Nanobody variants against a Rhodomicrobium response regulator receiver

A leucine near the start of a helix, a greasy side chain just beyond a pair of aspartates, was the landmark of one surface of the response regulator receiver from Rhodomicrobium. This protein was the target for a series of variants of a 116-residue nanobody, each compared with the best design so far, the incumbent. Every structure, and every gain, loss or tie, was a computed estimate and not a measurement.

The target sequence was: MVEQRALAGARVLIVEDDALSAHVAQEMLAELGCSVTGVAASVDQALHEINNEKQLDCVMLDVRLGRELSSDIATYLLQQNLPFIICSGYDIKLPGMNIPVVDKPYTVAALAQALSLAMTQKAL

The starting binder was: QLQLVESGGGLVQAGGSLRLSCTASGSTYSMGWFRQGPGKEREFVAVILGSGGSTYYVDSVKGRFTISRDNAKNTLYLQMNSLKSEDTAVYYCAANGGGEYRRTYWGKGTRVTVSS

Backbone model:
Amino acid sequence: MVEQRALAGARVLIVEDDALSAHVAQEMLAELGCSVTGVAASVDQALHEINNEKQLDCVMLDVRLGRELSSDIATYLLQQNLPFIICSGYDIKLPGMNIPVVDKPYTVAALAQALSLAMTQKAL
Amino acid sequence: QLQLVESGGGLVQAGGSLRLSCTASGSTYSMGWFRQGPGKEREFVAVILGSGGSTYYVDSVKGRFTISRDNAKNTLYLQMNSLKSEDTAVYYCAANGGGEYRRTYWGKGTRVTVSS
């Protein structure tokens, strides 16, 4: 499958403040052959990790970090032309954007599809 | 609101076994165990995923601990074998609720003490 080849060795940052959800994501990424560069639980930590990681292939971005919305992170990722997906516990709409969204609770297959789309859409 | 009640903690000698239980008051998706040792931050122990039932463990417990669940009873288990003093901690059950699954709910914890 094309999506399996695109994911092998991919370096992924998880942006998630919920401990259970973060560990679920880490294990799913490991199953897909991805390398987790870190887990950021706040906007400031996420921006710091994005700026300091030179070989970041994709970001898994939760919509909410506690009471904060992750829109500042999403805006920064767009400015840096870095692929990302949105992980959401709500039905959200991102008008004018082609950002893959995976709804919680998600499967490994759904995660793989979203990551593959995000990383291939980088070339478009 | 989802409630999680842990049980099964206690005092046990090194090399011994304990089985922890956690009963949920409603529907759950992924469930897991975390622990907090003296003077340490809460750390991940194990998780069982809602879809497919895949299980994952922190390296320090692999081969010694087994996570499982009984969906008919809304109950999560942690079988802990070959216990070591470093396993001493308060063990917390965690779950994503079935209704408003966006939130993680936590139990109040059950204390496990491993004596040498």

Residues were numbered sequentially along each chain, not by an antibody scheme.

With aspartate in place of Thr104, the binder was predicted to bind far more tightly. The starting design had no reliable placement on the target, whereas Asp104 lay against target Asp18 and Leu20, made a backbone hydrogen bond to Asp18, and hydrogen-bonded to Ser21 and the backbone of Ala19, Leu20 and Ser21. A helix's first turn has free amide groups that suit a carboxylate, and this capping probably outweighed repulsion from Asp18. The variant became the incumbent.

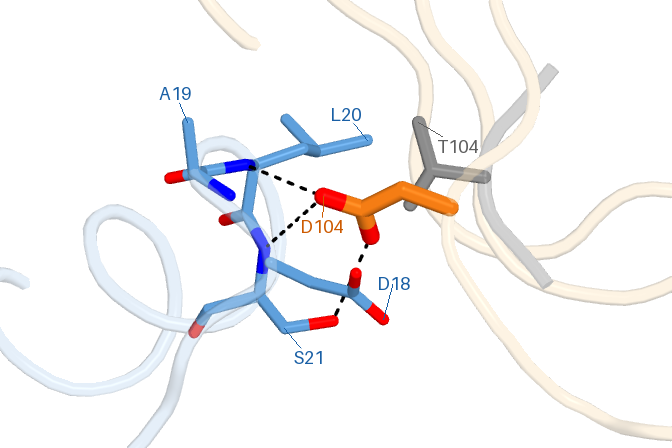
Aspartate (orange) in place of binder Thr104 (gray), with target Asp18, Ala19, Leu20 and Ser21 (blue). The close-ups each come from a single predicted structure, whose polar contacts are dashed; a bond that most other predictions lack is treated as absent in the text.

A design with proline in place of Tyr29 was expected to come out behind the incumbent. Both residues rested on target Pro105, so the contacts did not explain the loss. Proline may have offered too little surface or strained the loop.

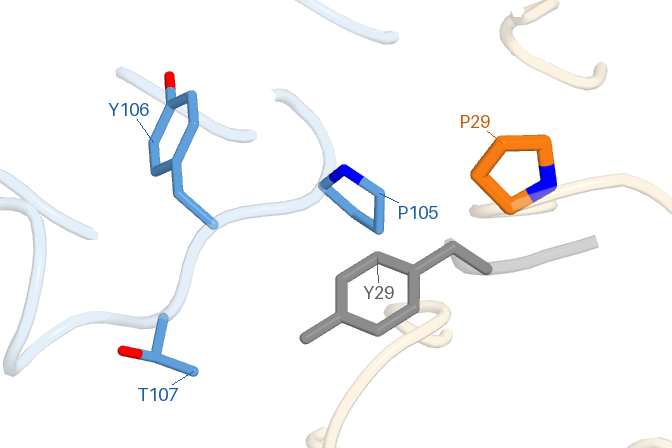
Proline in place of binder Tyr29, with target Pro105, Tyr106 and Thr107.

For aspartate in place of Tyr29 and alanine in place of Asp104, the computed change was a large decrease in binding. No dependable complex emerged. The ring against target Pro105 and the helix cap had gone together, so neither loss could take the whole blame.

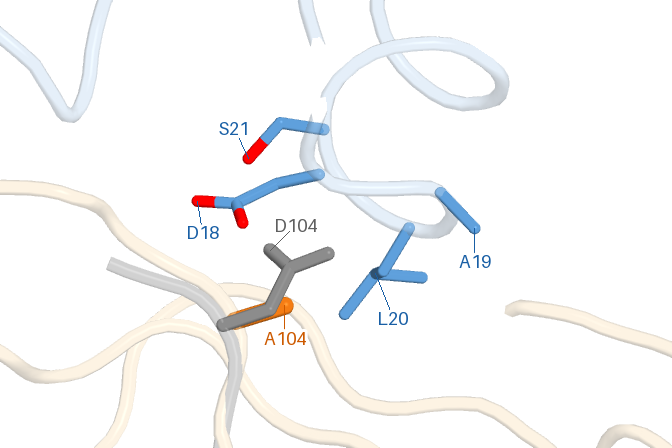
Alanine in place of binder Asp104, laid onto the earlier pose, with target Asp18 to Ser21.

Carrying asparagine in place of Ser30, the nanobody was modelled as a stronger binder. Serine had only grazed target Leu20 and Val24, while asparagine settled against Val24, presumably because its extra length closed a gap. This design, with Asn30 and Asp104, became the incumbent.

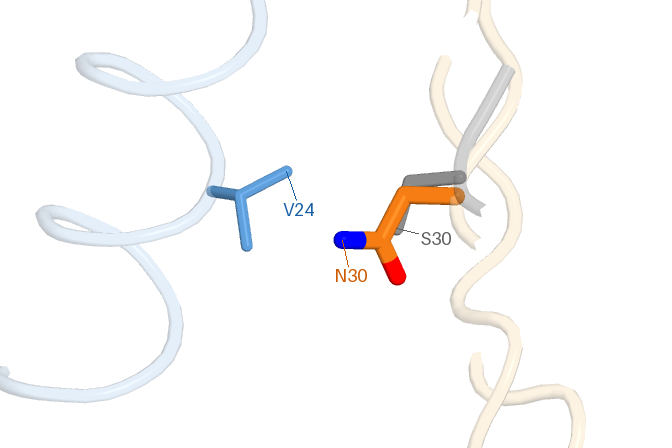
Asparagine in place of binder Ser30, with target Val24.

Introducing valine in place of Gly32 and asparagine in place of Arg103 sharply lowered the predicted affinity. Gly32 had lightly touched target Leu20, and Arg103 target Asp18, but the variant could not be placed with confidence. Valine may have crowded the leucine, although the pairing left the cause open.

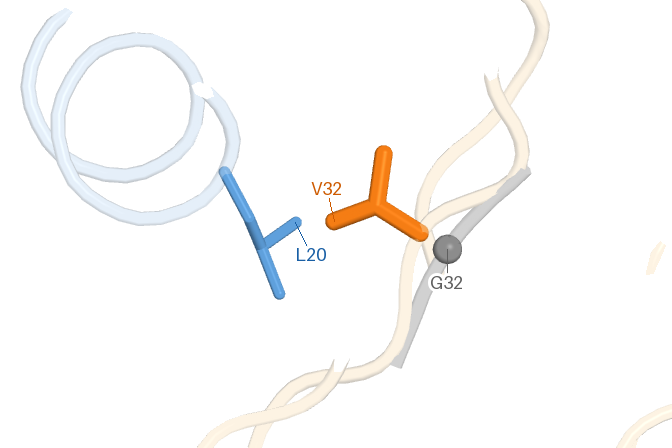
Valine in place of binder Gly32, laid onto the earlier pose, with target Leu20.

With arginine in place of Tyr56 and asparagine in place of Arg103, the binder was predicted to bind much as before. Tyr56 had leaned on target Glu27 and hydrogen-bonded to Glu31; arginine kept the Glu27 contact and formed a salt bridge there. Asn103 found no steady partner. Among other shifts, binder Arg102 paired with target Asp91, while Asp104 lost some hydrogen bonds and neared the like-charged target Glu16. The incumbent stayed, and the tolerance of Asn103 here cast suspicion on Val32 in the preceding design.

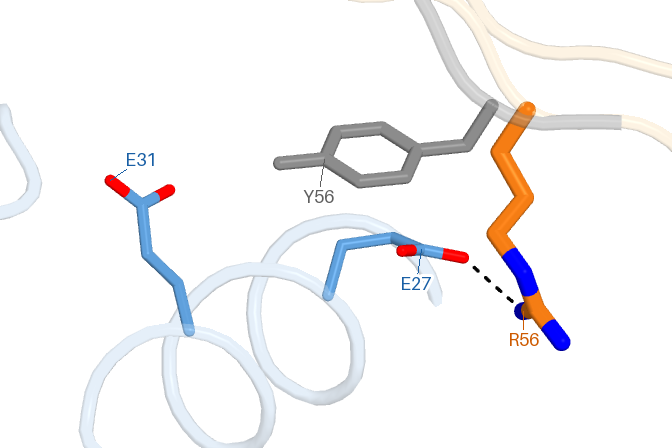
Arginine in place of binder Tyr56, with target Glu27 and Glu31.

A design with aspartate in place of Leu49 and tyrosine in place of Arg103 was expected to fall far behind. Leu49 had covered target Val24 and Arg103 had brushed Asp18; now no convincing binding mode remained. Burying a charge against valine was a plausible cause, though it was not isolated.

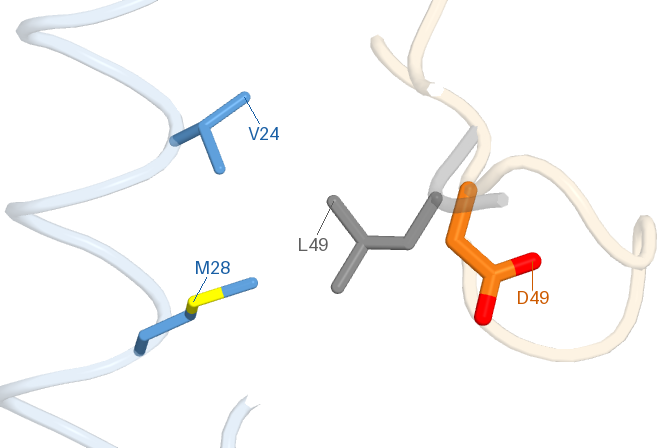
Aspartate in place of binder Leu49, laid onto the earlier pose, with target Val24 and Met28.

For valine in place of Tyr101, computed binding was essentially unchanged, and the incumbent stood. Tyrosine had lain against target Tyr90, which valine scarcely reached. That contact apparently contributed little.

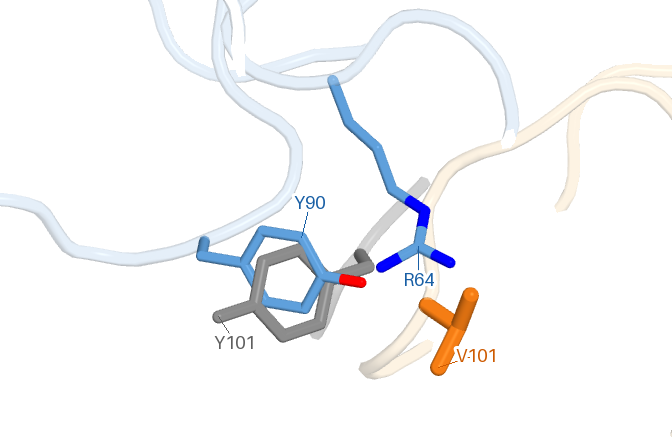
Valine in place of binder Tyr101, with target Arg64 and Tyr90.

Carrying alanine in place of Asp104 as its only substitution, the nanobody was modelled as a weaker binder. Alanine kept the backbone hydrogen bond to target Asp18 and the contact with Leu20, but lost the bonds to the helix's first turn. Nearby, Leu20 exchanged binder Ala94 for Asn96 as a partner. A methyl group cannot accept hydrogen bonds, so the result supported a capping role for aspartate.

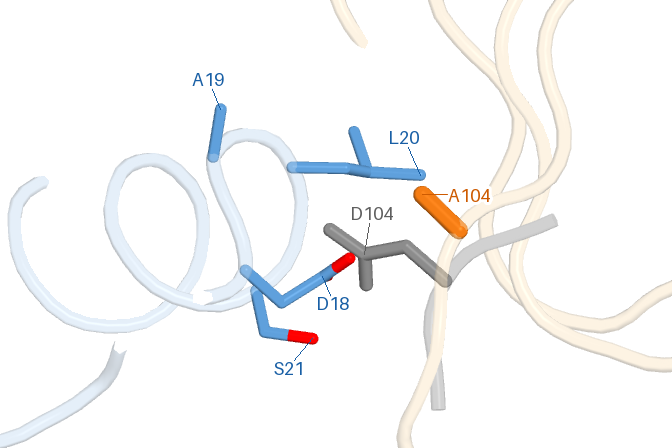
Alanine in place of binder Asp104, with target Asp18 to Ser21.

Introducing leucine in place of Tyr29 lowered the predicted affinity. Leucine still met target Pro105, so the contacts gave no reason. Aromatic faces stack well on proline rings, which might explain why neither leucine nor proline matched tyrosine.

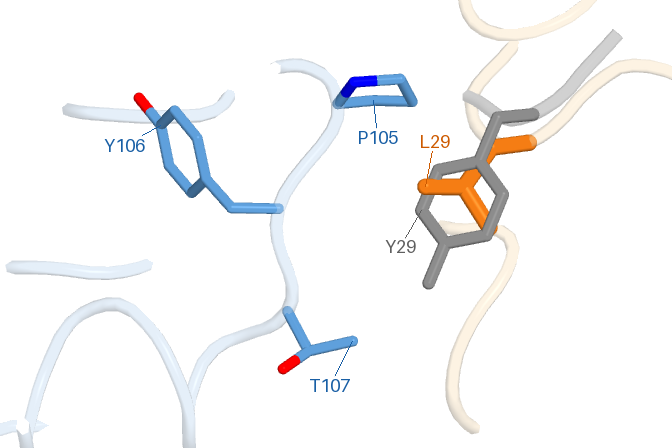
Leucine in place of binder Tyr29, with target Pro105, Tyr106 and Thr107.

With aspartate in place of Asn30 and threonine in place of Asp104, the binder was predicted to bind more loosely. Asp30 touched target Leu20 as well as Val24, setting a charge against nonpolar surface. Thr104 hydrogen-bonded to target Asp18 but left the helix uncapped, and binder Asn96 lost its bond to Ser21. Either substitution could have been costly.

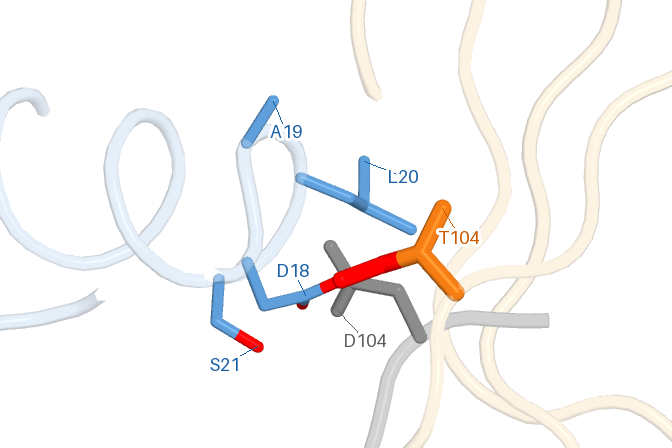
Threonine in place of binder Asp104, with target Asp18 to Ser21.

A design with phenylalanine in place of Ala94 was expected to trail the incumbent by a wide margin. Alanine had fitted against target Leu20, and the variant had no reliable placement. The ring probably took up space that the leucine needed.

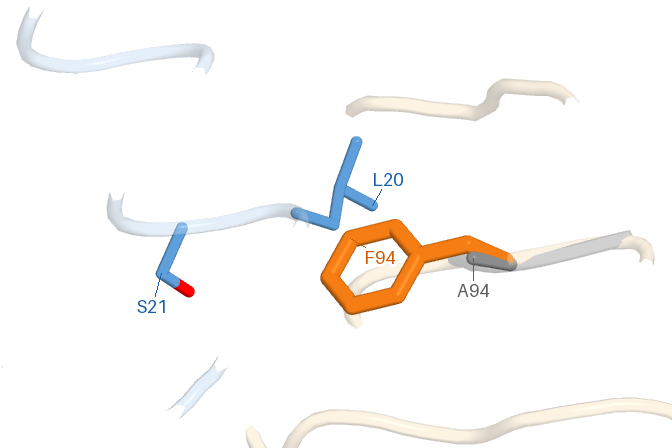
Phenylalanine in place of binder Ala94, laid onto the earlier pose, with target Leu20 and Ser21.

For aspartate in place of Gly32, the computed change was a large decrease, again without a trustworthy complex. Glycine's faint contact with target Leu20 had understated its role. Its lack of a side chain seemingly left room for the leucine, a reading that also fitted the Val32 design.

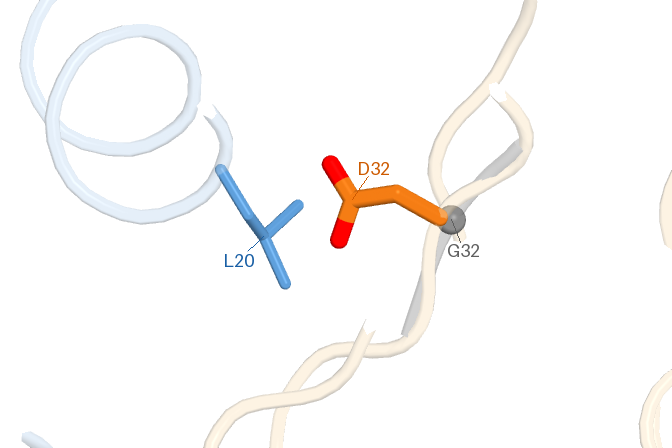
Aspartate in place of binder Gly32, laid onto the earlier pose, with target Leu20.

Carrying phenylalanine in place of Tyr29 and serine in place of Tyr56, the nanobody was modelled as about equal to the incumbent, which stayed. Phe29 kept a ring on target Pro105, suggesting that the hydroxyl was dispensable. Ser56 still touched target Glu27 and hydrogen-bonded to it instead of Glu31, while binder Val47 lost contact with Leu20.

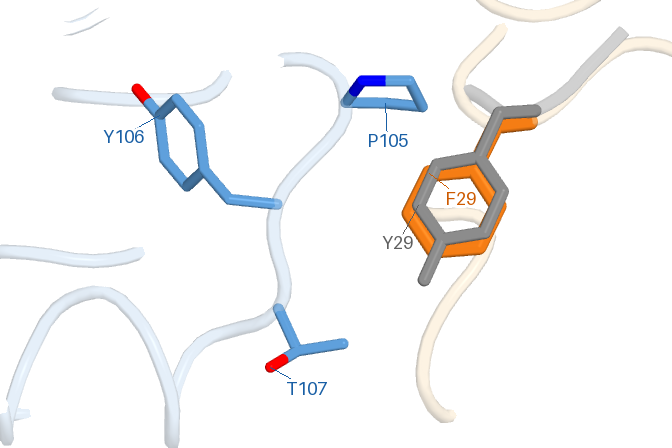
Phenylalanine in place of binder Tyr29, with target Pro105, Tyr106 and Thr107.

Introducing arginine in place of Tyr101 left the predicted affinity about the same, and the substitution was not kept. Arginine gave up target Tyr90 and only skimmed Gly89. As with valine, the position appeared permissive.

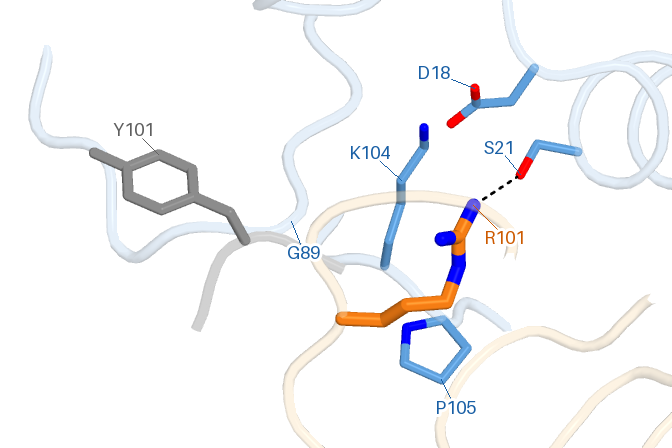
Arginine in place of binder Tyr101, the old binder laid onto the new pose, with target Asp18, Ser21, Gly89, Lys104 and Pro105.

With methionine in place of Tyr56, the binder was predicted to bind more loosely. Methionine stayed against target Glu27 but lost the hydrogen bond to Glu31, and a new contact between binder Phe34 and target His23 did not compensate. Tyrosine, arginine and serine had each offered one of these glutamates a polar partner, which seemed to matter more than size.

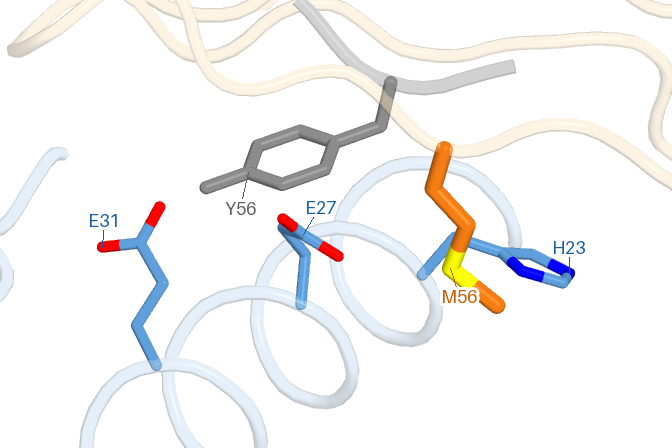
Methionine in place of binder Tyr56, with target His23, Glu27 and Glu31.

A design with tyrosine in place of Val47 and asparagine in place of Tyr56 was expected to come out behind. Position 47 moved from target Leu20 to Val24 and Glu27, and binder Asn30 lost its contact with Val24. Asn56 gave up target Glu31 but hydrogen-bonded to Glu27, so the bulky Tyr47 was the likelier cause, though unproven.

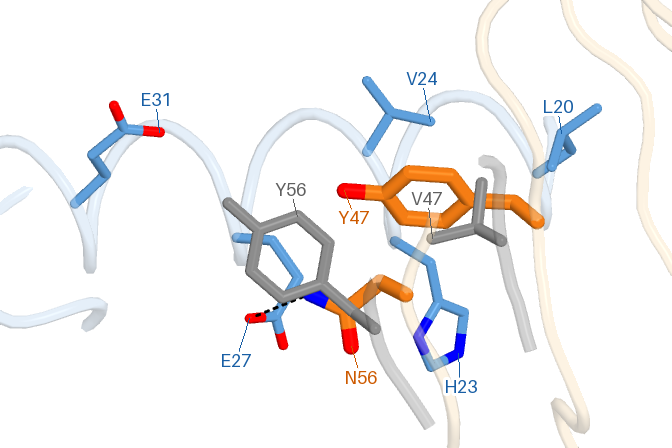
Tyrosine in place of binder Val47 and asparagine in place of Tyr56, with target Leu20, His23, Val24, Glu27 and Glu31.

For histidine in place of Tyr101 and phenylalanine in place of Arg102, the computed change was an increase in binding. His101 preserved the contact with target Tyr90. Arg102 had lain against target Lys104, whereas Phe102 covered both Lys104 and Pro105. Trading a positive charge beside lysine for a ring beside proline could explain the gain, but the substitutions were not separated. Both were kept.

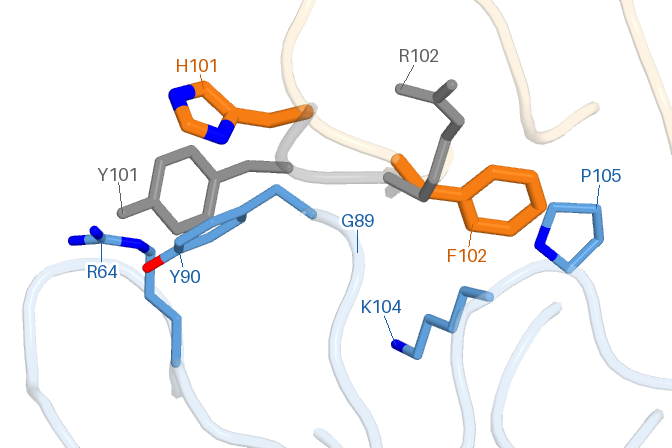
Histidine in place of binder Tyr101 and phenylalanine in place of Arg102, with target Arg64, Gly89, Tyr90, Lys104 and Pro105.

That design was the best overall. It carried Asn30, His101, Phe102 and Asp104, had a confidently modelled interface, and was predicted to bind far better than the start.

Its sequence was: QLQLVESGGGLVQAGGSLRLSCTASGSTYNMGWFRQGPGKEREFVAVILGSGGSTYYVDSVKGRFTISRDNAKNTLYLQMNSLKSEDTAVYYCAANGGGEHFRDYWGKGTRVTVSS

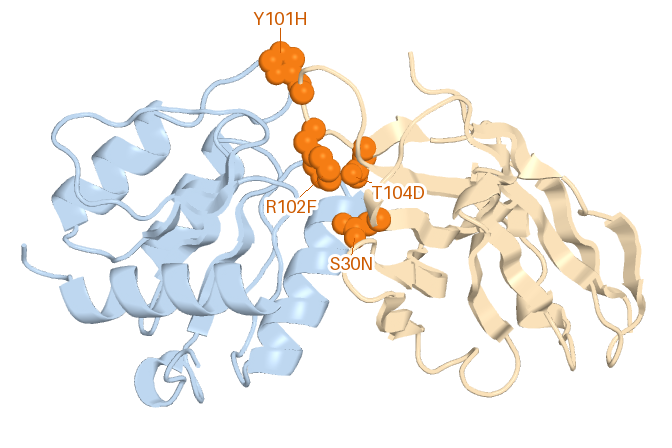
The final complex, with the target pale blue, the binder pale orange and the side chains that differ from the start as orange spheres.

The predictions favored a binder that capped the target helix with aspartate at position 104 and enclosed target Leu20 with Phe34, Val47, Ala94 and Asn96, while Gly32 left it room. They favored Asn30 and the nonpolar Leu49 against target Val24, aromatic rings at binder positions 29 and 102 around target Pro105, and a hydrogen-bond donor or positive charge at position 56 facing target Glu27 and Glu31. Binder position 101 accepted varied side chains. The predictions weighed against removing the cap, adding bulk at positions 32 or 94, losing the aromatic ring at 29 or making 56 nonpolar, and, less certainly, against a large ring at 47 or a negative charge at 30 or 49.